# Nanobody substitutions against a Toprim domain-containing protein

The target is a Toprim domain-containing protein from a Nitrospirota bacterium.

Target sequence: MKLDIEEIEYIRRIFDDLLYLNRSIPIIVEGKRDRIALKRLGLEGKIILLHRGQNIYEFCEDILKKYEKVILLIDWDKRGEQLYQKVTDLLKGHFEEYSIFRETLIRLFGKEIKEVEEIPKILREYGIFQ

Starting nanobody, numbered sequentially along the chain: DVQLVESGGGVVQPGGSLRLSCVASGYTFGPYVVGWYRQAPGKEREKVAHIASLNITNYADSAKGRFTISRDESKNTVYLQMNSLRPEDTAAYYCRAFRLREDVAYWGQGTLVTVSS

Predicted starting complex, target first:
């Protein structure tokens, strides 16, 4: 589904805000390909990979000890939604202020892409980033 | 300065409806995420719903299907339509406005909702 000009301008602002916030607020992603994709978008701050195959409860506890606020960019396919639910249950209110980033991506692109690593491609198709 | 004023609270019977309003002065809602939060006695404050640009909304599980958040930019107002009210919805309801780049949120004074027979 094509985006109109208002939607394109809104996603530009959301990404400008993401770039700004990531300078001091970490983004949590599932894997290395997601981190590479976000770095291609110009994100210069901390991008943290979910704990690989270990205890997600300990990962989230460590996150809460180290960071007051976080941004979650977890895939929104079936597996990603299940993982997102677990992570948000464990992080409670530390993610809520910035949940709009993932919500916006799902609302605007959710039928075209399902994974964070696909974000650079879809943004290039709309002329939003590069 | 930004001020948020809630209204529309009151006493209703179970199954009833209320419409809460949050009127802002000193800014427009456009750059903000605006939400409704509630706090029952002895409990922690919890999010009920929020609305952002393009009417992107999110609801707590407890509100889904019963509550609707909406906004009217011409009146600089955000609404929470609450239907099928239950005694556990009894709480003080607060409007909150938050800009993504700012570490400051604005809160209203709250409006009391009581659901009892």

All structures and binding outcomes here come from prediction, not measurement.

## CDR2 and the neighbouring loops

Trial 1, S53G, gives a better predicted binder. Binder Ser53 in CDR2 rests against target Tyr10, whereas Gly53 hydrogen-bonds to it through the backbone. The backbone of binder Leu54 also gains a hydrogen bond to target Arg107. Removing the side chain probably lets the loop settle closer to the target's helices. This becomes the working design.

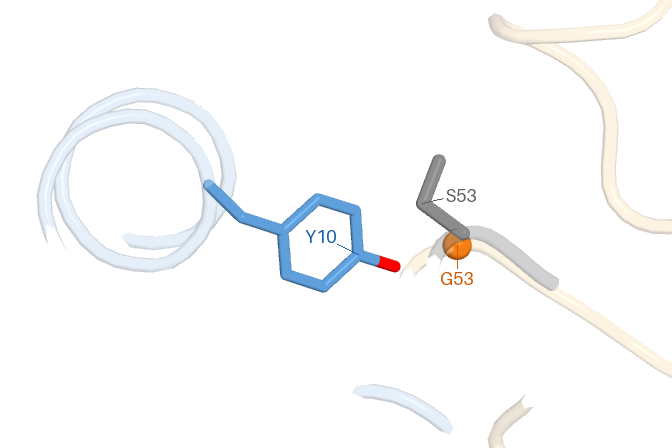
S53G beside target Tyr10, with the old side chain in gray, the new in orange and target residues in blue. Throughout, dashed lines are the polar contacts of just the one model drawn; the discussion ignores those that don't recur across predictions.

Trial 2, I56V+R101G+D103K, ranks far worse. No reliable complex is predicted. In the working design, binder Ile56 lies against target Ile100, Glu103, Thr104 and Arg107. In CDR3, binder Arg101 forms a salt bridge with target Asp17, and binder Asp103 hydrogen-bonds to target Tyr98. Glycine cannot keep that bridge, but any of the substitutions could contribute.

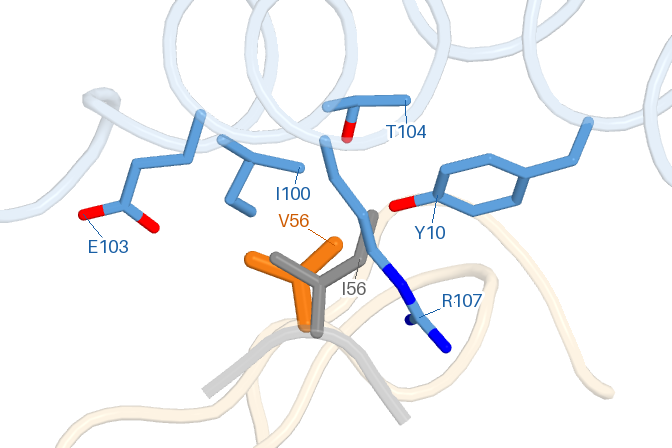
I56V among target Ile100, Glu103, Thr104 and Arg107.

Trial 3, L54Y, is predicted to diminish binding sharply. Binder Leu54 nestles among target Glu6, Glu7, Tyr10 and Leu108, and with tyrosine there the nanobody cannot be placed confidently. This lone substitution suggests that the site suits a branched aliphatic side chain better than a long, rigid ring.

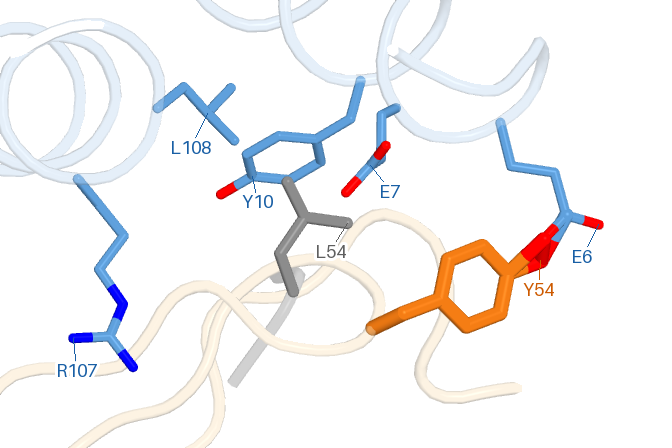
L54Y with target Glu6, Glu7, Tyr10, Arg107 and Leu108.

Trial 4, Y32D+V34M+D103N, is predicted to boost binding. In CDR1, Tyr32 has no stable partner, while Asp32 forms a salt bridge with target Arg13, despite lying near the like charge of target Asp17. Binder position 34 makes no lasting contact either way. Binder Asn103 keeps the hydrogen bond to target Tyr98, and binder Leu100 now reaches target Leu21. The new bridge may help, as may a neutral residue at 103 facing an acidic surface. All three substitutions are carried forward.

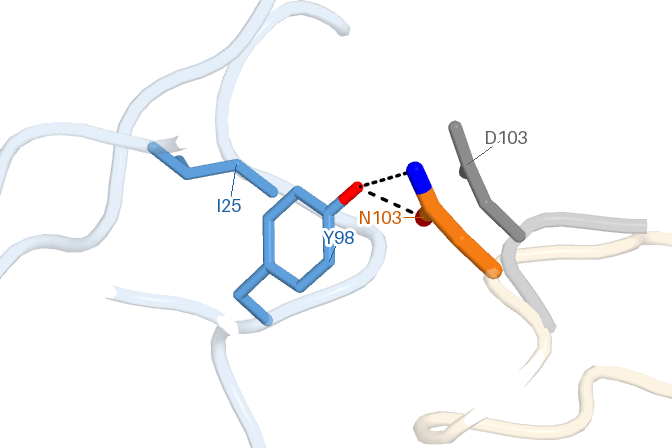
D103N near target Ile25 and Tyr98.

## Around target Tyr10 and Asp17

Trial 5, H50N+L54W, is far inferior by the score. Binder Asn50 lacks the hydrogen bond that histidine makes to target Glu103. Binder Trp54 stays against target Glu7 and Tyr10 and adds Glu6, but leaves Leu108. Binder Ile56 and Asn58 also lose their packing against target Ile100 and Glu103, respectively. CDR2 seems to sit less snugly, though either substitution could be responsible.

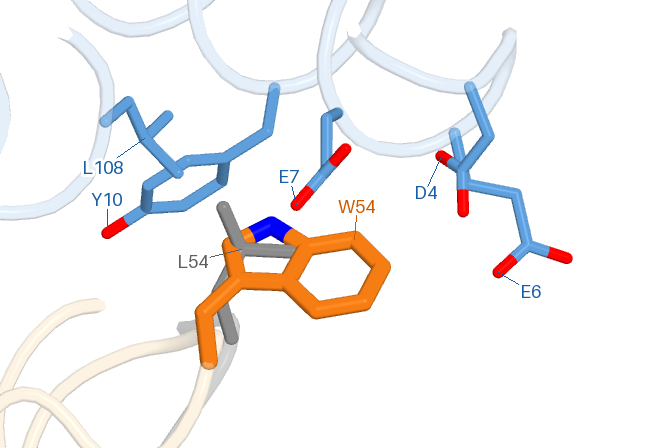
L54W with target Glu6, Glu7, Tyr10 and Leu108.

Trial 6, D32Y+G53S+N103D, yields a much poorer predicted binder. It restores the starting sequence apart from Met34. The salt bridge to target Arg13 disappears, as do the hydrogen bonds to target Tyr10, Tyr98 and Glu103. Binder Met34 evidently cannot sustain the earlier gains alone.

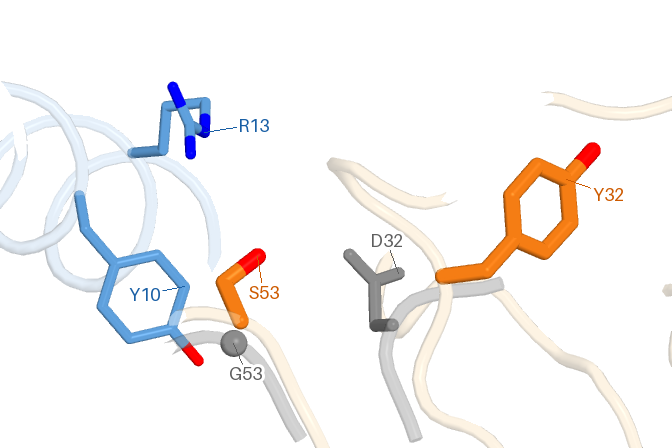
G53S and D32Y with target Tyr10 and Arg13.

Trial 7, L54K+F98L, is predicted to be very harmful. The binding mode becomes uncertain, leaving only the old contacts to reason from. Lysine would bring a charge beside target Leu108, while leucine would remove the ring that binder Phe98 lays against target Glu97 and Tyr98.

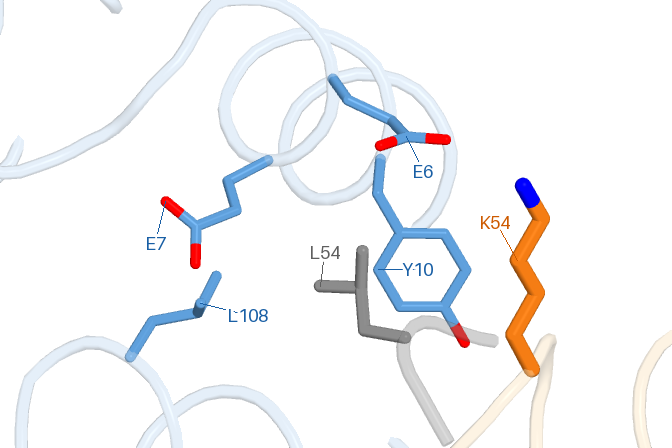
L54K overlaid on the working design's pose, near target Glu6, Glu7, Tyr10 and Leu108.

Trial 8, L54V+R101W, ranks much worse. No convincing complex emerges. Valine keeps binder position 54 hydrophobic but may be too short to span target Tyr10 and Leu108. Tryptophan cannot replace the salt bridges that binder Arg101 currently makes with target Asp16 and Asp17.

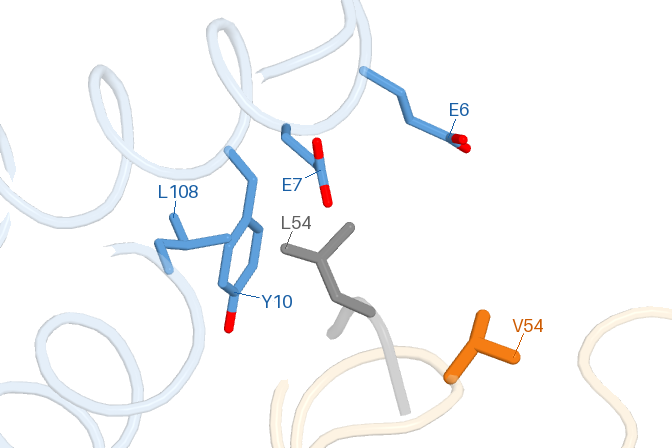
L54V overlaid on the working design's pose, near target Glu6, Glu7, Tyr10 and Leu108.

Trial 9, G53W+R101H, is predicted to diminish binding greatly. Binder Trp53 leans on target Tyr10 without glycine's backbone hydrogen bond. Binder His101 only grazes target Asp17 and Tyr20, and arginine's salt bridges are gone. Histidine is shorter and mostly uncharged, so it probably serves this acidic patch poorly.

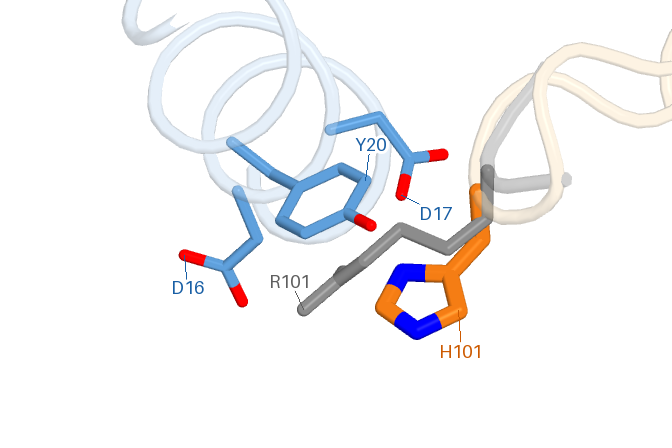
R101H facing target Asp16, Asp17 and Tyr20.

## CDR3 and the surface around target Tyr98

Trial 10, R96H+V104R, is superior by the score. Binder Arg96 has a salt bridge with target Glu97, which His96 merely brushes, and binder position 104 has no stable contact before or after. Binder Asp32 also loses its bridge to target Arg13. In exchange, binder Val33 meets target Ile100 and binder Asn103 meets target Leu21. A shift toward nonpolar packing may be the benefit, but the contacts do not clearly explain the result. Both substitutions join the working design.

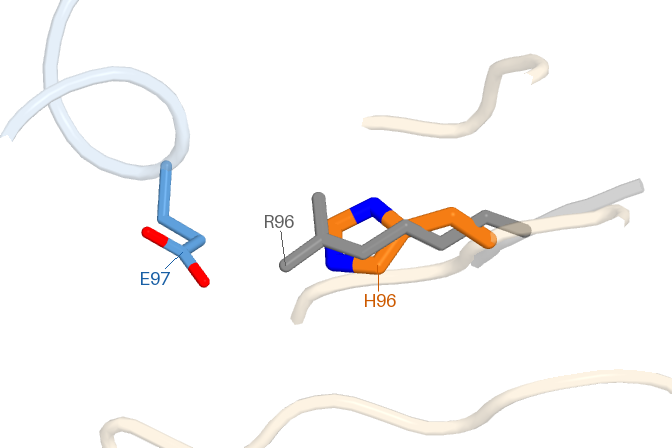
R96H beside target Glu97.

Trial 11, L100Y+N103Y, ranks worse. Binder Leu100 sits among target Asp17, Leu21, Ile100 and Phe101. Tyrosine there adds contact with target Tyr98 and a hydrogen bond to the backbone of target Glu97, but loses Phe101. Binder Tyr103 reaches target Ile25 while giving up asparagine's hydrogen bond to target Tyr98. The new contacts apparently do not repay those lost.

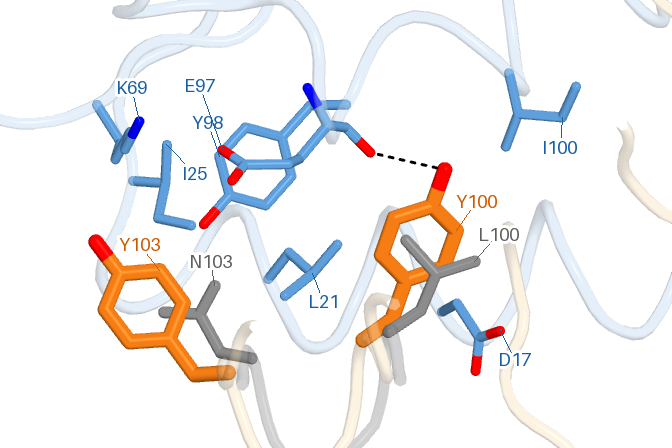
L100Y and N103Y with target Asp17, Leu21, Ile25, Glu97, Tyr98 and Ile100.

Trial 12, I56V+L100W+R101K, makes a far poorer predicted binder. It has no dependable placement on the target. Valine trims the side chain lying against target Ile100, Thr104 and Arg107, and tryptophan may crowd the site of binder Leu100. Lysine retains the charge facing target Asp17, but that does not preserve the complex in this combination.

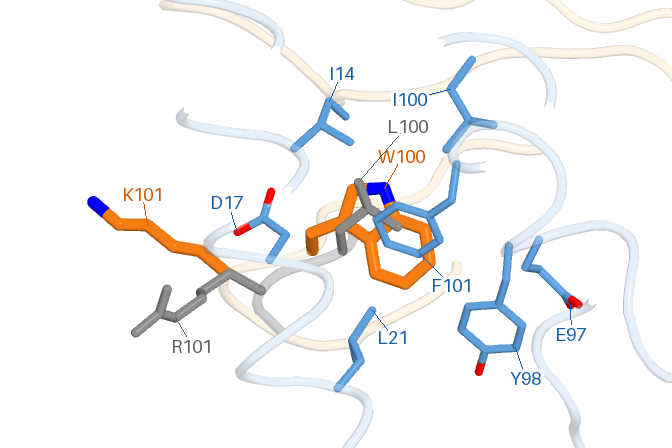
L100W and R101K superimposed on the working design's pose, with target Asp17, Leu21, Ile100 and Phe101.

## CDR2 side chains and the polar contacts of CDR3

Trial 13, L54H+R101H, is predicted to be strongly harmful. The complex is too uncertain to assign new contacts. Histidine is more polar than the leucine beside target Leu108 and lacks arginine's dependable charge for target Asp17, so both loops may lose their hold.

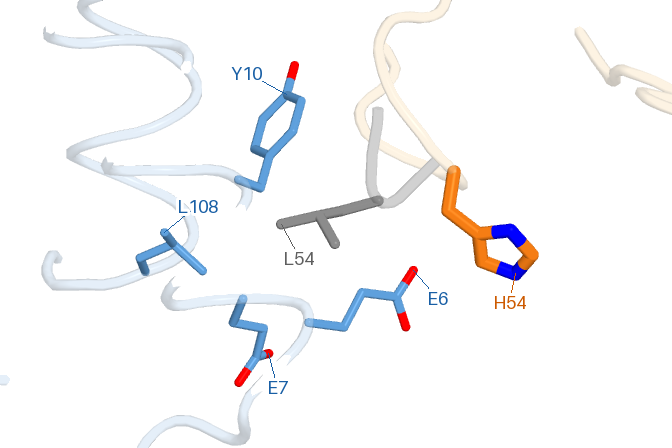
L54H superimposed on the working design's pose, with target Glu6, Glu7, Tyr10 and Leu108.

Trial 14, A52V+L54E, is greatly inferior by the score. The prediction settles on no clear arrangement. Binder Glu54 would face target Glu6 and Glu7, making repulsion plausible. Binder Ala52 already touches target Ile100 and may have little room for valine's branch.

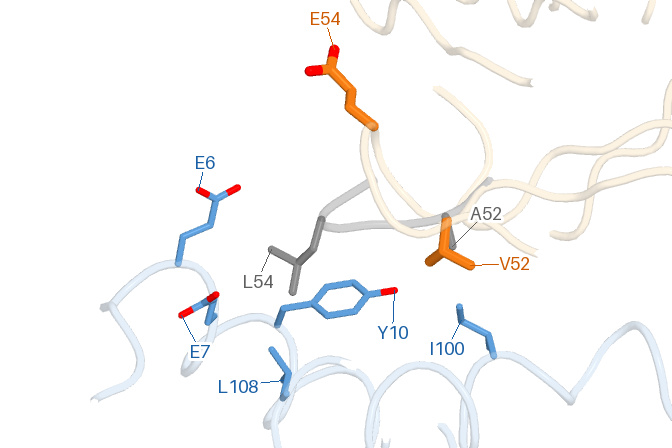
L54E and A52V mapped onto the working design's pose, with target Glu6, Glu7, Tyr10, Ile100 and Leu108.

Trial 15, A52F+R101F, ranks far worse. Although binder Leu54 is intact, the nanobody finds no trustworthy position. A ring at binder position 52 could collide with target Ile100. One at 101 might still lie against target Tyr20, but cannot form a salt bridge with target Asp17.

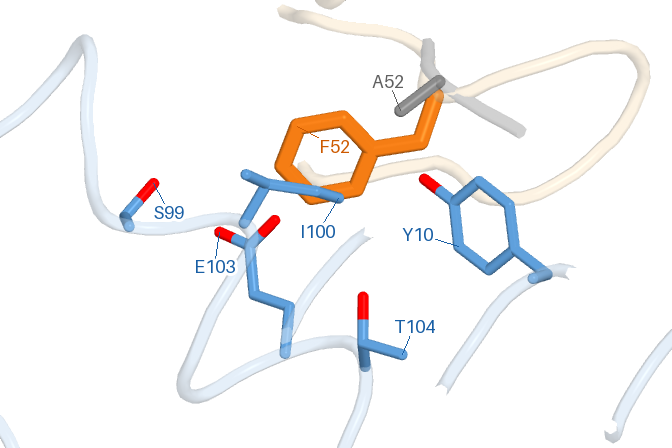
A52F mapped onto the working design's pose, with target Tyr10, Ile100, Glu103 and Thr104.

Trial 16, G53L+N58T+N103D, gives a poorer predicted binder. Binder Leu53 and Thr58 still touch target Tyr10 and Glu103, respectively, but without the earlier hydrogen bonds, and binder His50 loses its own bond to target Glu103. Binder Asp103 keeps asparagine's contacts, and the bridge from binder Asp32 to target Arg13 returns. This points toward CDR2 as the source of the loss, without isolating it.

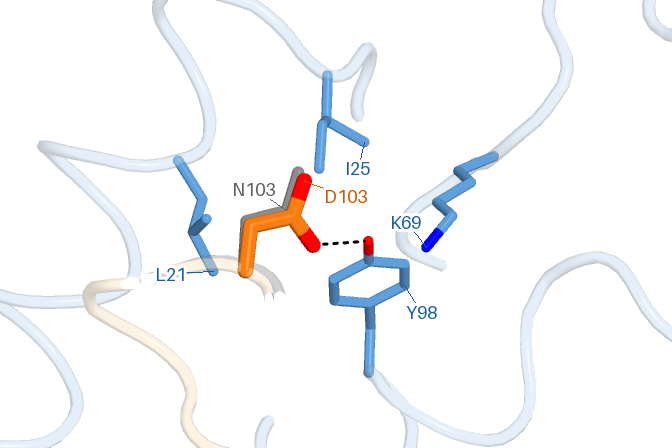
N103D near target Leu21, Ile25, Lys69 and Tyr98.

Trial 17, L54N+N58L+R101G, is predicted to diminish binding severely. There is no credible complex to inspect, but each substitution removes chemistry that the working design uses. Asparagine puts a polar group by target Leu108, leucine's side chain cannot hydrogen-bond to target Glu103, and glycine offers no charge to target Asp17.

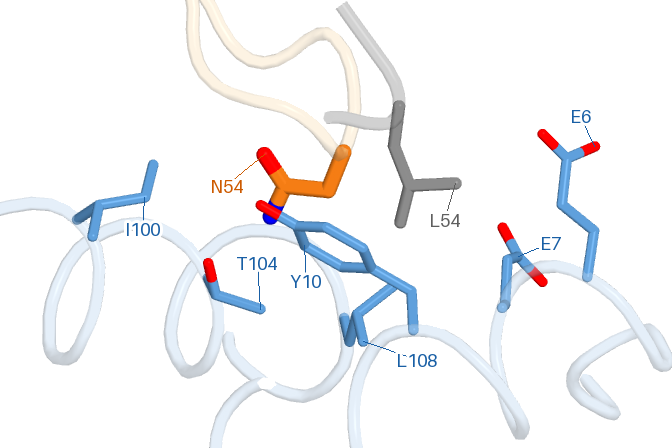
L54N placed on the working design's pose, with target Glu6, Glu7, Tyr10 and Leu108.

## CDR3 against target Glu97

Trial 18, H96K+F98T+L100W, ranks much worse. Binder Lys96 restores a salt bridge to target Glu97, and binder Trp100 keeps leucine's partners while adding target Tyr98. Binder Tyr37 and Arg101 gain hydrogen bonds to target Glu96 and Tyr20, respectively. However, binder Thr98 loses phenylalanine's contact with target Tyr98, and binder Asn103 leaves target Leu21. Lost aromatic packing or strain around the tryptophan may matter, but the contacts do not explain so large a drop.

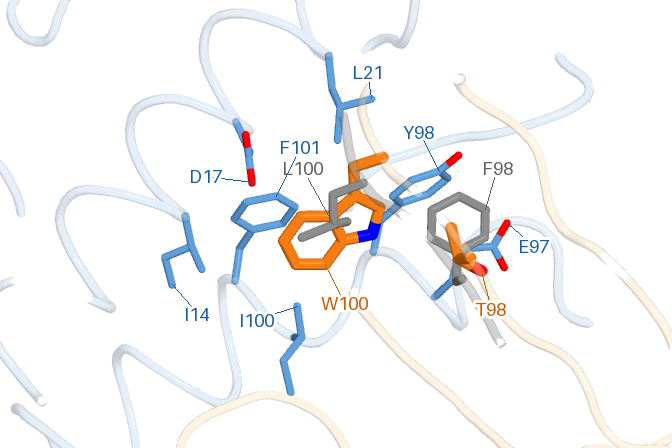
L100W and F98T among target Asp17, Leu21, Glu97, Tyr98, Ile100 and Phe101.

## The whole interface

The best design carries Y32D+V34M+S53G+R96H+D103N+V104R, from trials 1, 4 and 10. It ranks far better than the start, and its interface is predicted with confidence.

Its sequence: DVQLVESGGGVVQPGGSLRLSCVASGYTFGPDVMGWYRQAPGKEREKVAHIAGLNITNYADSAKGRFTISRDESKNTVYLQMNSLRPEDTAAYYCHAFRLRENRAYWGQGTLVTVSS

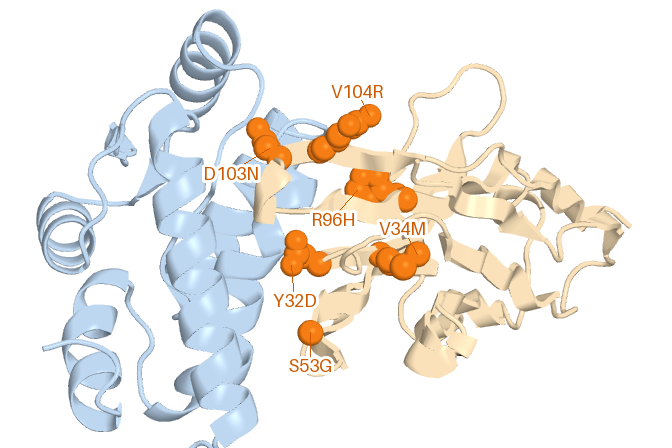
The whole final complex, with the target in pale blue, the binder in pale orange and side chains that differ from the start as orange spheres.

In CDR2, the predictions favor glycine at 53, whose backbone bonds to target Tyr10, and leucine at 54, which fits against target Tyr10 and Leu108. These preferences have the most direct support, since each was tested by a lone substitution. Every variant replacing Leu54 ranks far worse, whether the newcomer is aromatic, charged, polar or smaller, though most carry other changes too. The favored loop also keeps a small Ala52 and an aliphatic Ile56 against target Ile100, with binder His50 and Asn58 hydrogen-bonding to target Glu103.

In CDR3, where the evidence comes from combined substitutions, the predictions favor an aromatic Phe98 against target Glu97 and Tyr98, and a medium-sized hydrophobic Leu100 among target Leu21, Ile100 and Phe101. They also favor a long, positive Arg101 reaching target Asp17, and a neutral, polar Asn103 bonding to target Tyr98.

The predictions argue against adding bulk at binder positions 52 to 54 or 100, replacing binder Arg101, or giving up the hydrogen bonds of CDR2. Extra salt bridges are no guarantee of a better predicted binder: the best design does without those to target Arg13 and Glu97, and the later variants that regain them alongside other changes rank worse.